User: The target is phenol hydroxylase from Alteromonadales, possibly just one domain: MKTSYLDLDLIKRDGPFDEFKQDVSVVSVELKSGEQCHQILLMYPNEIIGMNGMSSLPFAVEEVNKVFQTKDDLSTRADMSWVFRERNSKF
The starting antibody Fv, numbered sequentially along each chain, is: VH: QVQLVQSGAEVKKPGSSVKVSCEASGVSLDDLVISWVRQAPGQGLEWMGGIFPFFGIPNYAQKFQGRVTITADGLTSTVYMELSRLRSEDTAVYFCARTFSDSSSGGKGLDIWGQGTMVTVSA VL: DIQMTQSPSSLSASVGDRVTITCRASQSIDRYLNWYQQKPGKAPSLLIFSASSLKSGVPSRFSGSGSGTDFTLTISSLQPEDFATYYCQQYVVYPWTFGQGTKVEIK

Folding the sequences together gives this model.
């Protein structure tokens, strides 16, 4: 089904996150390995729905140790090209 | 200001589908997050799911997964909820509602509601 | 899913009475709790969000309190327009869930 849901306790611990549009934020993660991934599109409350330049997550959500926002994250407004799932909308 | 206007009442037979519309005015659909909530006669409120129309990403309560489809059409400023394989237990008023978000606290709630659409399912 | 249980299911009160309605969550929801008012034949109205914050335009006789699992809505002096059904609702996680409602009636 969906393997894109972060642990809600992690979101409560590390959030709230600045939202560039209602219910969506650009965030970064640090993995348990110490590796960081940036420019991740997070939808309230805990779903990763996209990532800049990627068609799927390059990590399992269970590997995530921290969620945070960099200066670049905070200044970025994600668009449709980031989104993994097909839209249920016409525009 | 922001208004949500729903389609009219429907009478349906068991096994059929219903599609309820919710037209937004006073704001771009891109700036809304919409939920669908139903209320059976004499009963409480039940959240069915929602959609973030800008990204076209729906969220469904597990109870309705596989039977409900929520879509948005930005050209007509309208969100739709379709419920399939109807049963008598699906008789209810169906509401669409906007999610309010308080930027200072992060609080969220359903602050603007459509007028409701009665769907009656009977043999 | 997080279950929300309201108490009482109904109550009778007179204009001017202090009314207290409680809501209990099946697990901690911190302060992610709303209160709604619904009059017959109408859509619900949001009264309180974040457990205790009054929505704009809501009379000050309404107040909310609580955190964790136990929450309270208080109407300090009941007015004729306050006879309605009241619902709590959690928004910490999907699906959003409502209490079963508390009907406040004229004594």
């Amino acid at each position: 089904m969906k393997t894109s849901y972060l642990d809600l306790d992690l979101i409560k611990r590390d959030g709230p996150f600045d939202e560039f549009k209602q219910d969506v934020s650009v965030v970064s993660v640090e993995l348990k390995s110490g590796e960081q991934c940036h420019q991740i599109l997070l939808m309230y409350p805990n779903e990763i729905i996209g990532m800049n330049g990627m068609s799927s997550l390059p990590f399992a959500v269970e590997e995530v140790n921290k969620v945070f926002q960099t200066k670049d994250d905070l200044s970025t407004r994600a668009d449709m090209s980031w989104v993994f799932r097909e839209r249920n909308s016409k525009f | 200001q922001v208004q949500l206007v729903q389609s009219g009442a429907e009478v349906k037979k068991p096994g059929s589908s219903v599609k309820v519309s919710c037209e937004a005015s006073g704001v771009s659909l891109d700036d809304l997050v919409i939920s669908w909530v139903r209320q059976a006669p004499g009963q409480g409120l039940e959240w069915m799911g929602g959609i973030f129309p800008f990204f076209g990403i729906p969220n469904y309560a597990q109870k309705f997964q596989g039977r409900v489809t929520i879509t948005a059409d930005g050209l007509t400023s309208t969100v739709y909820m379709e419920l399939s394989r109807l049963r008598s237990e699906d008789t209810a008023v169906y509401f669409c509602a906007r999610t309010f978000s308080d930027s200072s606290s992060g609080g969220k709630g359903l602050d603007i509601w459509g007028q409701g659409t009665m769907v009656t399912v009977s043999a | 899913d997080i279950q929300m249980t309201q108490s009482p299911s109904s109550l009778s009160a007179s204009v001017g009475d202090r009314v207290t309605i409680t809501c209990r969550a099946s697990q901690s929801i911190d302060r992610y709790l709303n209160w709604y008012q619904q009059k017959p034949g109408k859509a619900p109205s949001l009264l309180i969000f974040s457990a205790s914050s009054l929505k704009s335009g809501v009379p000050s006789r309404f107040s909310g309190s609580g955190s964790g699992t136990d929450f309270t809505l208080t109407i300090s002096s009941l007015q004729p327009e306050d006879f309605a059904t009241y619902y709590c609702q959690q928004y910490v996680v999907y699906p959003w869930t409502f209490g079963q409602g508390t009907k406040v009636e004229i004594k």

Expert: All structures and binding outcomes here are computed, not measured.

User: Can you tell me whether VH F54K with VH F100I damages the interface?

Expert: Yes, binding likely suffers, so the starting design stays. VH F54 packs against target K21 and makes a backbone hydrogen bond to target R87. The lysine only grazes target K21 and M80, perhaps because it brings like charges together. VH 100 hardly reaches target Q22 either way.

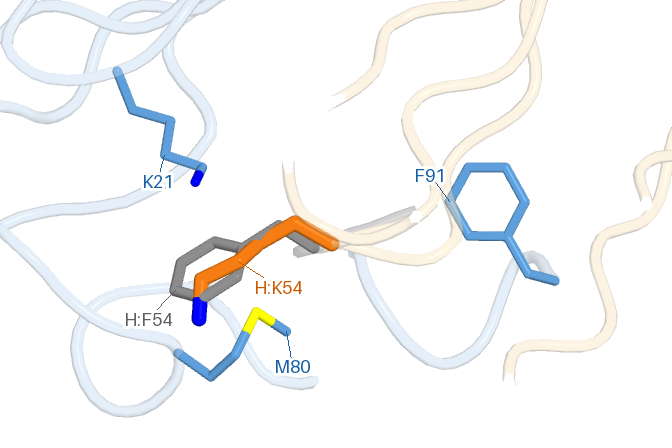
VH F54K near target K21, M80 and F91, with the old side chain gray, the new one orange and target residues blue. Here and below, any dashes link polar atoms that lie close in one sampled model; the discussion ignores those that don't recur across predictions.

User: Should I expect VH F55L with VL D30E to leave binding intact, or change it?

Expert: Expect a change for the worse. VH F55 nestles among target V24, L41, I49, M80 and V83, and leucine, probably too small for this hydrophobic patch, keeps only M80. VL E30 also loses the aspartate's salt bridge to target K12, so either substitution could be responsible.

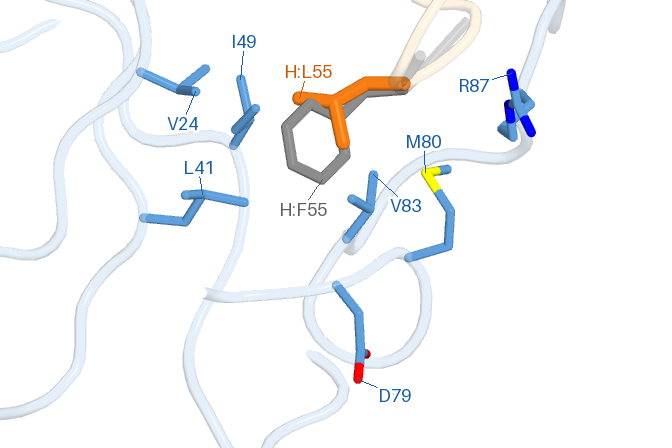
VH F55L among target V24, L41, I49, M80 and V83.

User: Tell me whether VH D31N and N59R with VL V92D and Y94H affect binding.

Expert: They seem to: predicted binding weakens. VH R59 gains a salt bridge to target E47, and VL D92 one to target K12. However, VH 31 trades its salt bridge to target K21 for a hydrogen bond, VL H94 loses the tyrosine's packing on target Y44 and P45, and the pose shifts.

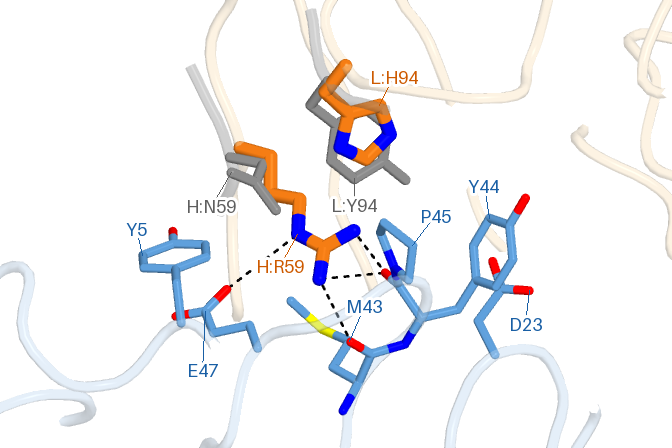
VH N59R and VL Y94H near target M43, Y44, P45 and E47.

User: Would VH I51T with K108V bind any differently from the best design so far?

Expert: Yes, far more weakly by prediction, with no reliable pose. VH I51 only skims the target, whereas VH K108 forms salt bridges with target E19 and D23 and lies against Y44. Valine cannot pair with those acids, a plausible but unisolated cause.

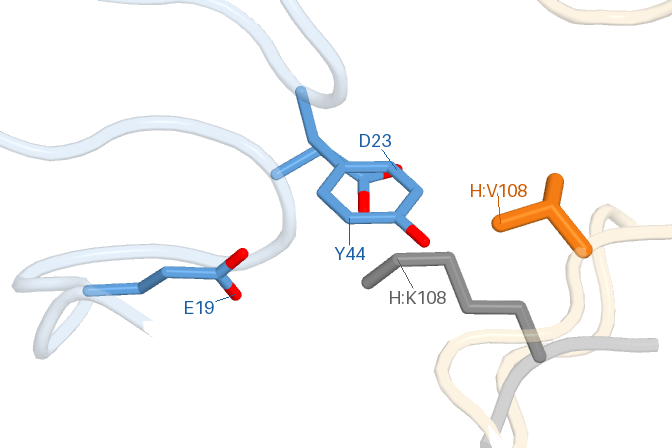
VH K108V with target E19, D23 and Y44.

User: Say what VH S101Q with G106Y does to the interaction.

Expert: It tightens the modelled interaction, and this mutant becomes the best design so far. In CDR-H3, Q101 keeps the serine's packing on target Q22 and reaches far enough to hydrogen-bond target E19. VH Y106, replacing a glycine without lasting contacts, packs on E19 and bonds to its backbone. Together they seem to outweigh VH K108's lost bridge to E19.

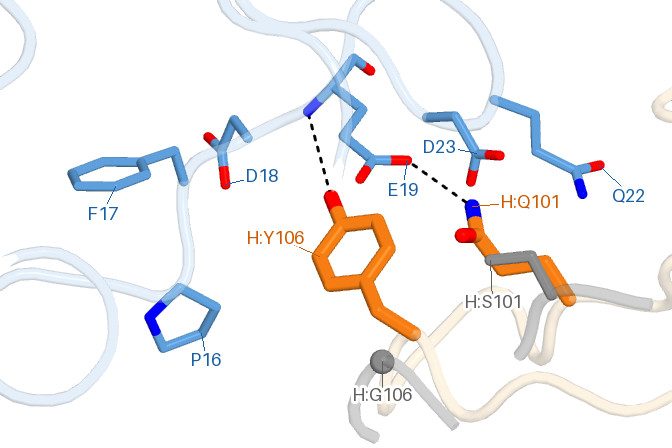
VH S101Q and G106Y near target P16, E19, Q22 and D23.

User: Do VH F55W, I57Y and K108Y with VL W96F damage the interface?

Expert: Yes, binding likely suffers badly, and no dependable pose emerges. Larger rings at VH 55 and 57 may crowd the patch around target V24, M43 and V83. VH Y108 cannot salt-bridge target D23, and VL F96 lacks the ring NH with which tryptophan can hydrogen-bond target Y44.

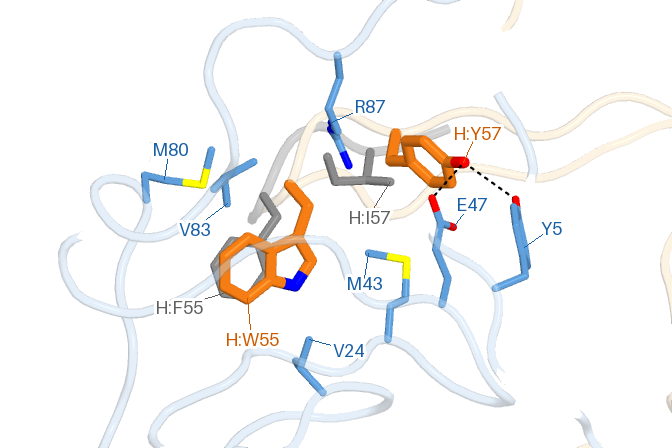
VH F55W and I57Y near target V24, M43, M80 and V83.

User: Should I expect VH F52Y with VL V92E to preserve binding, or change it?

Expert: Change it, for the worse, the predictions say. VH Y52 keeps most of the phenylalanine's packing and adds a hydrogen bond to the target Q22 backbone, while VL E92 turns a glancing contact into a salt bridge with target K12. VH F54 loses its backbone bond to target R87, but the contacts don't clearly explain the decline.

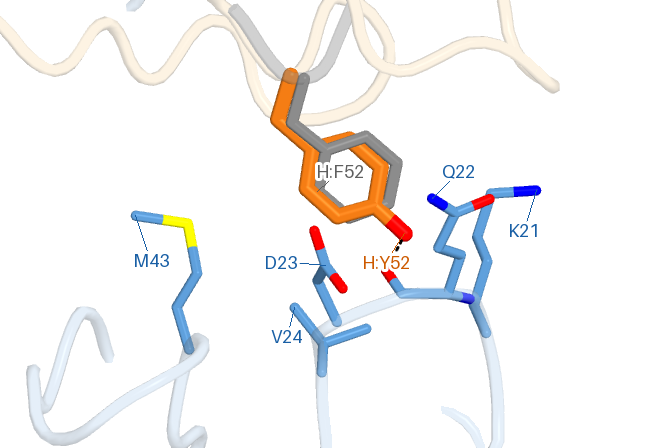
VH F52Y beside target K21, Q22, D23 and V24.

User: Tell me whether VH V33I with VL V92E affects binding.

Expert: It seems to: predicted binding weakens sharply, and the pose becomes uncertain. VH V33 rests on target Q22, while VL V92 lies loosely near target L8, K12 and Y44. This mutant shares VL V92E with the previous one, which casts suspicion on the glutamate.

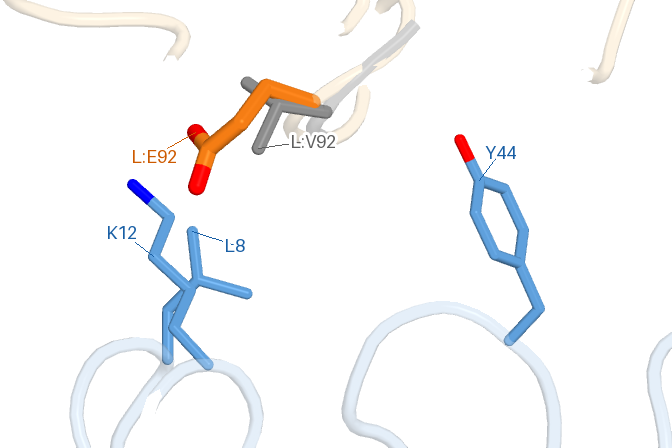
VL V92E, overlaid on the earlier design's pose, with target L8, K12 and Y44.

User: Would VH V33T, F52N, T99H and Y106G together bind any differently?

Expert: No, essentially no differently in the prediction, so they aren't kept. VH T33 and H99 both touch target Q22, but VH N52 gives up the ring's packing along target K21 to V24, and VH 101 and 106 release target E19. New contacts may compensate: VH F54 with target D79, VH F55 with target I49, and VH K108 with E19.

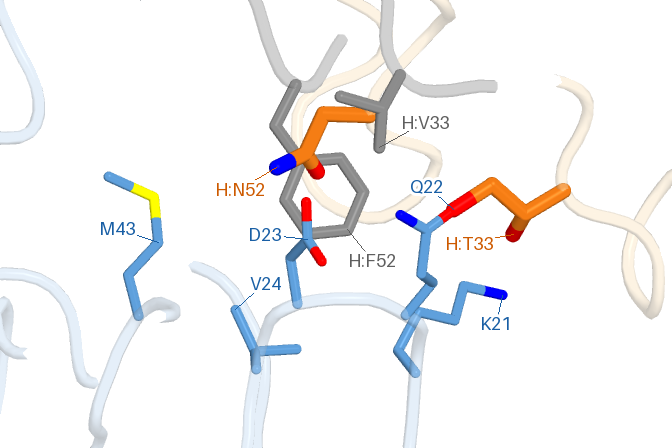
VH F52N and V33T near target K21, Q22, D23 and V24.

User: Say what VH D30I with P58A does to the interaction.

Expert: It loosens the computed interaction. VH 30 still packs on target F91, and VH A58 stays against target N88 while adding a backbone bond to target R85. VH F54's bond to target R87 disappears, but the contacts offer little explanation.

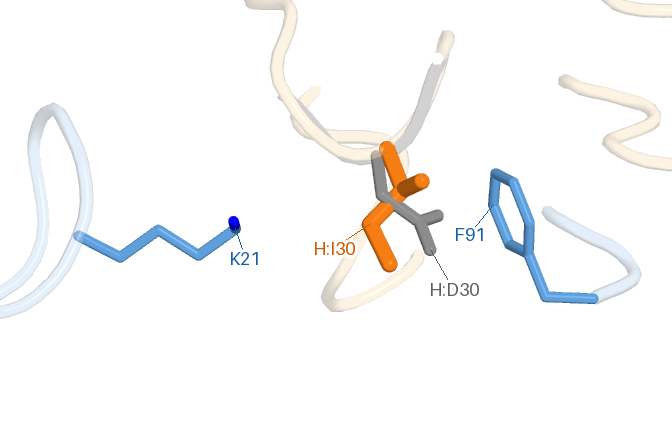
VH D30I with target K21 and F91.

User: Does VH V33P with F54I harm the interface?

Expert: Yes, binding likely suffers greatly. VH P33 still meets target Q22, and VH I54 packs on target F20, K21 and V24 but loses the R87 bond. The pose shifts, and VH F55 leaves V24. Proline may distort CDR-H1, or isoleucine may displace its neighbor.

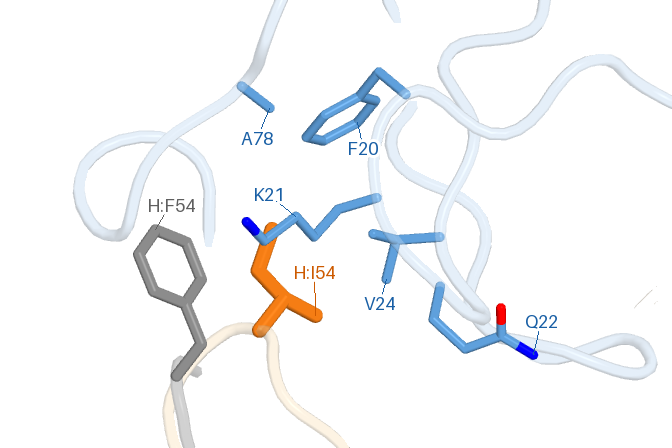
VH F54I near target F20, K21, Q22 and V24.

User: Should I expect VH D30G with VL Y91G to leave binding intact?

Expert: No, expect a large change for the worse. VH G30 scarcely reaches target F91, where the aspartate packs. VL G91 keeps its backbone bond to target Y44, but VL Y94 loses its packing there and VL W96 its hydrogen bond. The tyrosine at VL 91 may brace CDR-L3.

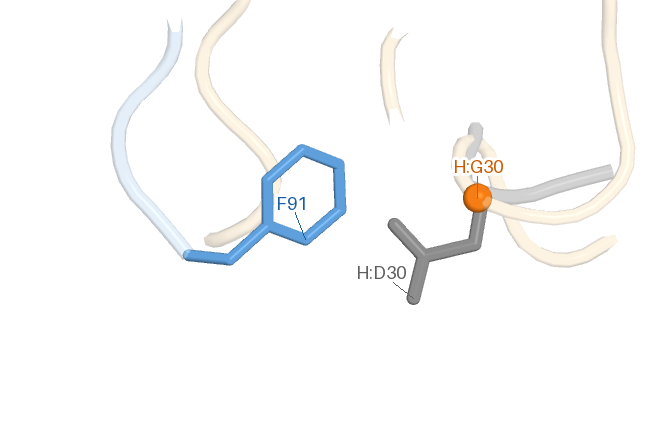
VH D30G beside target F91.

User: Tell me whether VH V33T with Q101S affects binding.

Expert: It appears to: modelled binding weakens. VH T33 swaps packing on target Q22 for a hydrogen bond to target D23. The shorter VH S101 no longer bonds to target E19, VH Y106 stops packing there, and VL W96 leaves target Y44. These losses probably outweigh the gains.

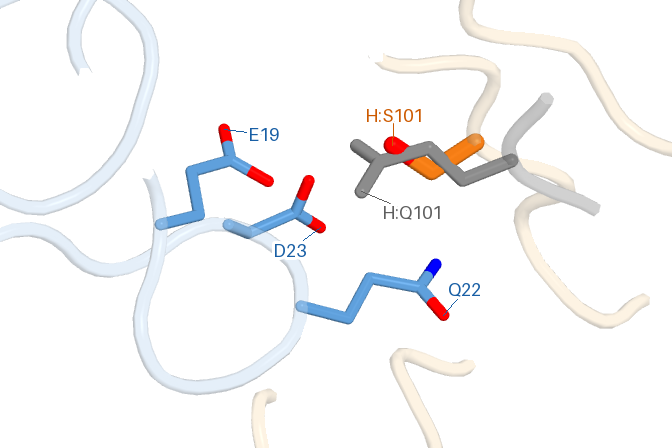
VH Q101S with target E19, Q22 and D23.

User: Would VH I57V with P58S bind any differently from the best design so far?

Expert: Yes, more weakly, as predicted. VH V57 keeps target M43 and exchanges R85 for V83, while VH S58 trades packing on target N88 for a backbone bond to R87. VH P53 and F54 lose backbone bonds to target S89 and R87, suggesting a less snug CDR-H2.

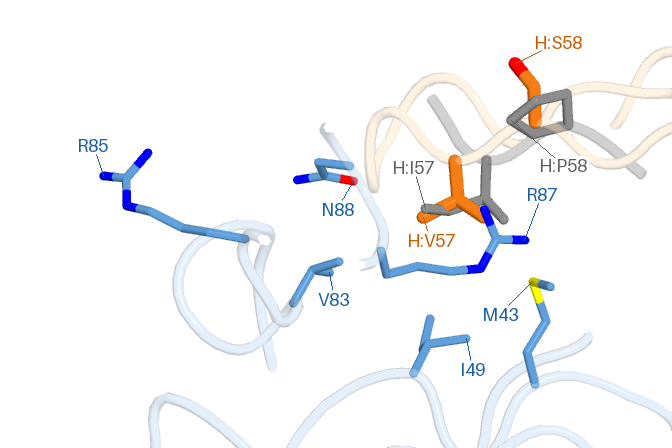
VH I57V and P58S near target M43, V83, R85, R87 and N88.

User: Say what VH V33I, F52Y, S104T and S105P do to the interaction.

Expert: They tighten it in the prediction, giving a new best design so far. VH I33 extends its packing from target Q22 to D23, and VH Y52 bonds to the Q22 backbone and reaches target M43. VH T104 and P105 make no lasting target contact, though they may shape CDR-H3. VH V33I and F52Y each fare poorly alongside VL V92E, which further implicates that glutamate without proving it.

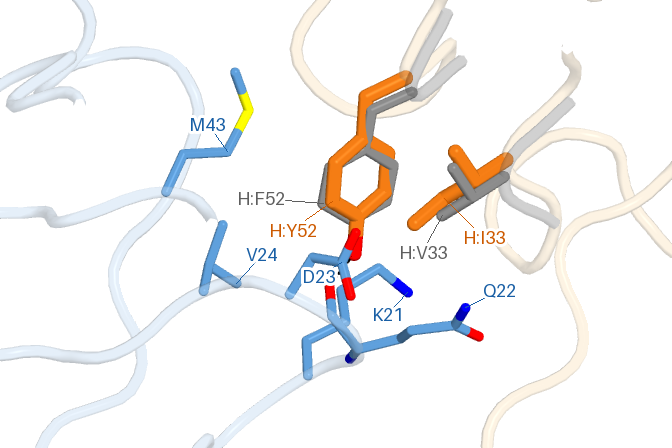
VH F52Y and V33I with target K21, Q22, D23, V24 and M43.

User: Does VH L29I with K108R damage the interface?

Expert: No, binding likely holds, though without a gain, so neither is kept. VH 29 stays off the target. VH R108 retains the lysine's contacts with target D23 and Y44 and adds a salt bridge to E19. The pose shifts and VH D30 loses target K21 and F91, perhaps cancelling the benefit.

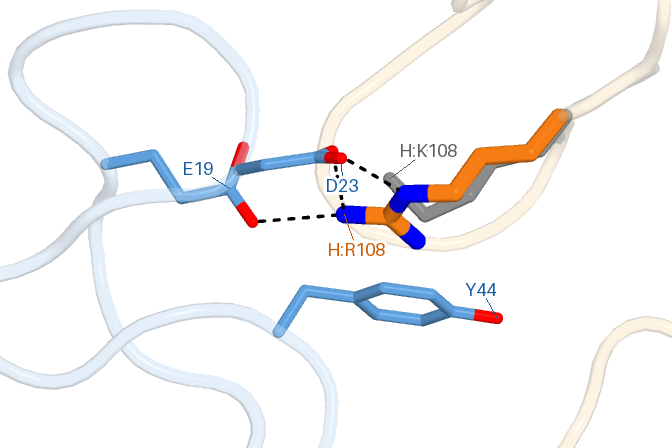
VH K108R with target E19, D23 and Y44.

User: Should I expect VH P58A with T99D to leave binding intact, or change it?

Expert: Expect a change for the better, and both are kept. The pose shifts: VH A58 moves from target R85 and N88 to a backbone bond with R87 and packing on F91, and VH N59 also bonds to R87. VH D99 keeps the backbone bond to target Q22 but sits near the like-charged D23. The rearranged CDR-H2 may explain the gain, although P58A fares worse when paired with VH D30I.

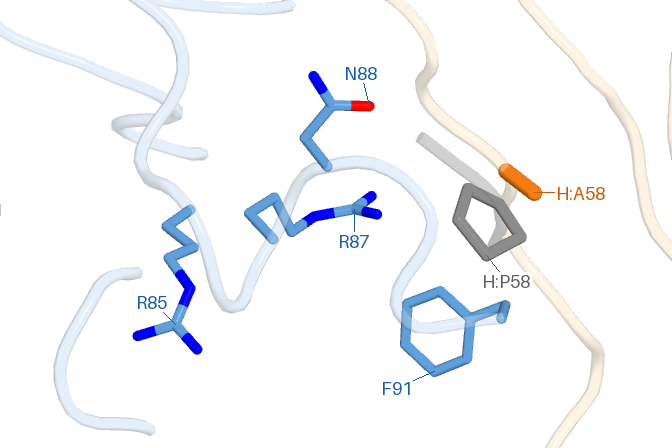
VH P58A near target R85, R87, N88 and F91.

User: Which design is best overall, and what does this target want?

Expert: That last mutant, which has a confidently modelled interface and is predicted to bind far better than the start. It carries VH V33I, F52Y, P58A, T99D, S101Q, S104T, S105P and G106Y: VH: QVQLVQSGAEVKKPGSSVKVSCEASGVSLDDLIISWVRQAPGQGLEWMGGIYPFFGIANYAQKFQGRVTITADGLTSTVYMELSRLRSEDTAVYFCARDFQDSTPYGKGLDIWGQGTMVTVSA VL: DIQMTQSPSSLSASVGDRVTITCRASQSIDRYLNWYQQKPGKAPSLLIFSASSLKSGVPSRFSGSGSGTDFTLTISSLQPEDFATYYCQQYVVYPWTFGQGTKVEIK

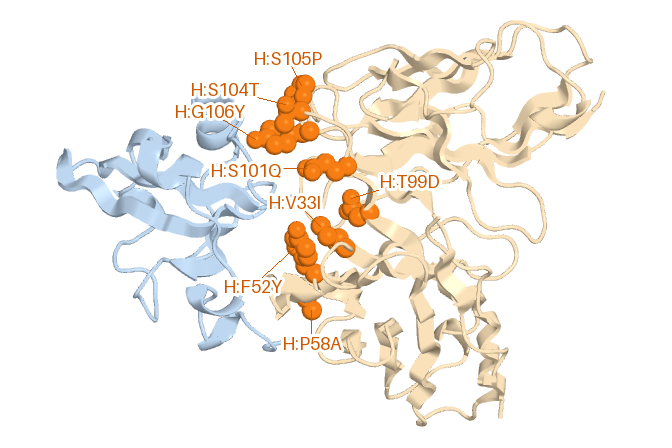
The final complex, with the target pale blue, the binder pale orange and side chains that differ from the start as orange spheres.

The predictions favor phenylalanines at VH 54 and 55 and isoleucine at VH 57, covering target K21 and the hydrophobic patch around V24, L41, I49 and V83. Along target E19 to D23, they favor aspartate at VH 31 facing K21, isoleucine at VH 33, hydrogen-bonding side chains such as VH Y52 and Q101, and lysine or arginine at VH 108. In VL, they favor aromatics at 91, 94 and 96 around target Y44 and P45, and aspartate at 30 facing target K12.

They disfavor mutants that resize VH F55, replace VH F54, remove the charge at VH 108, put glycine at VL 91 or add an acid at VL 92. Because substitutions always come in groups here, each single-position preference remains an inference.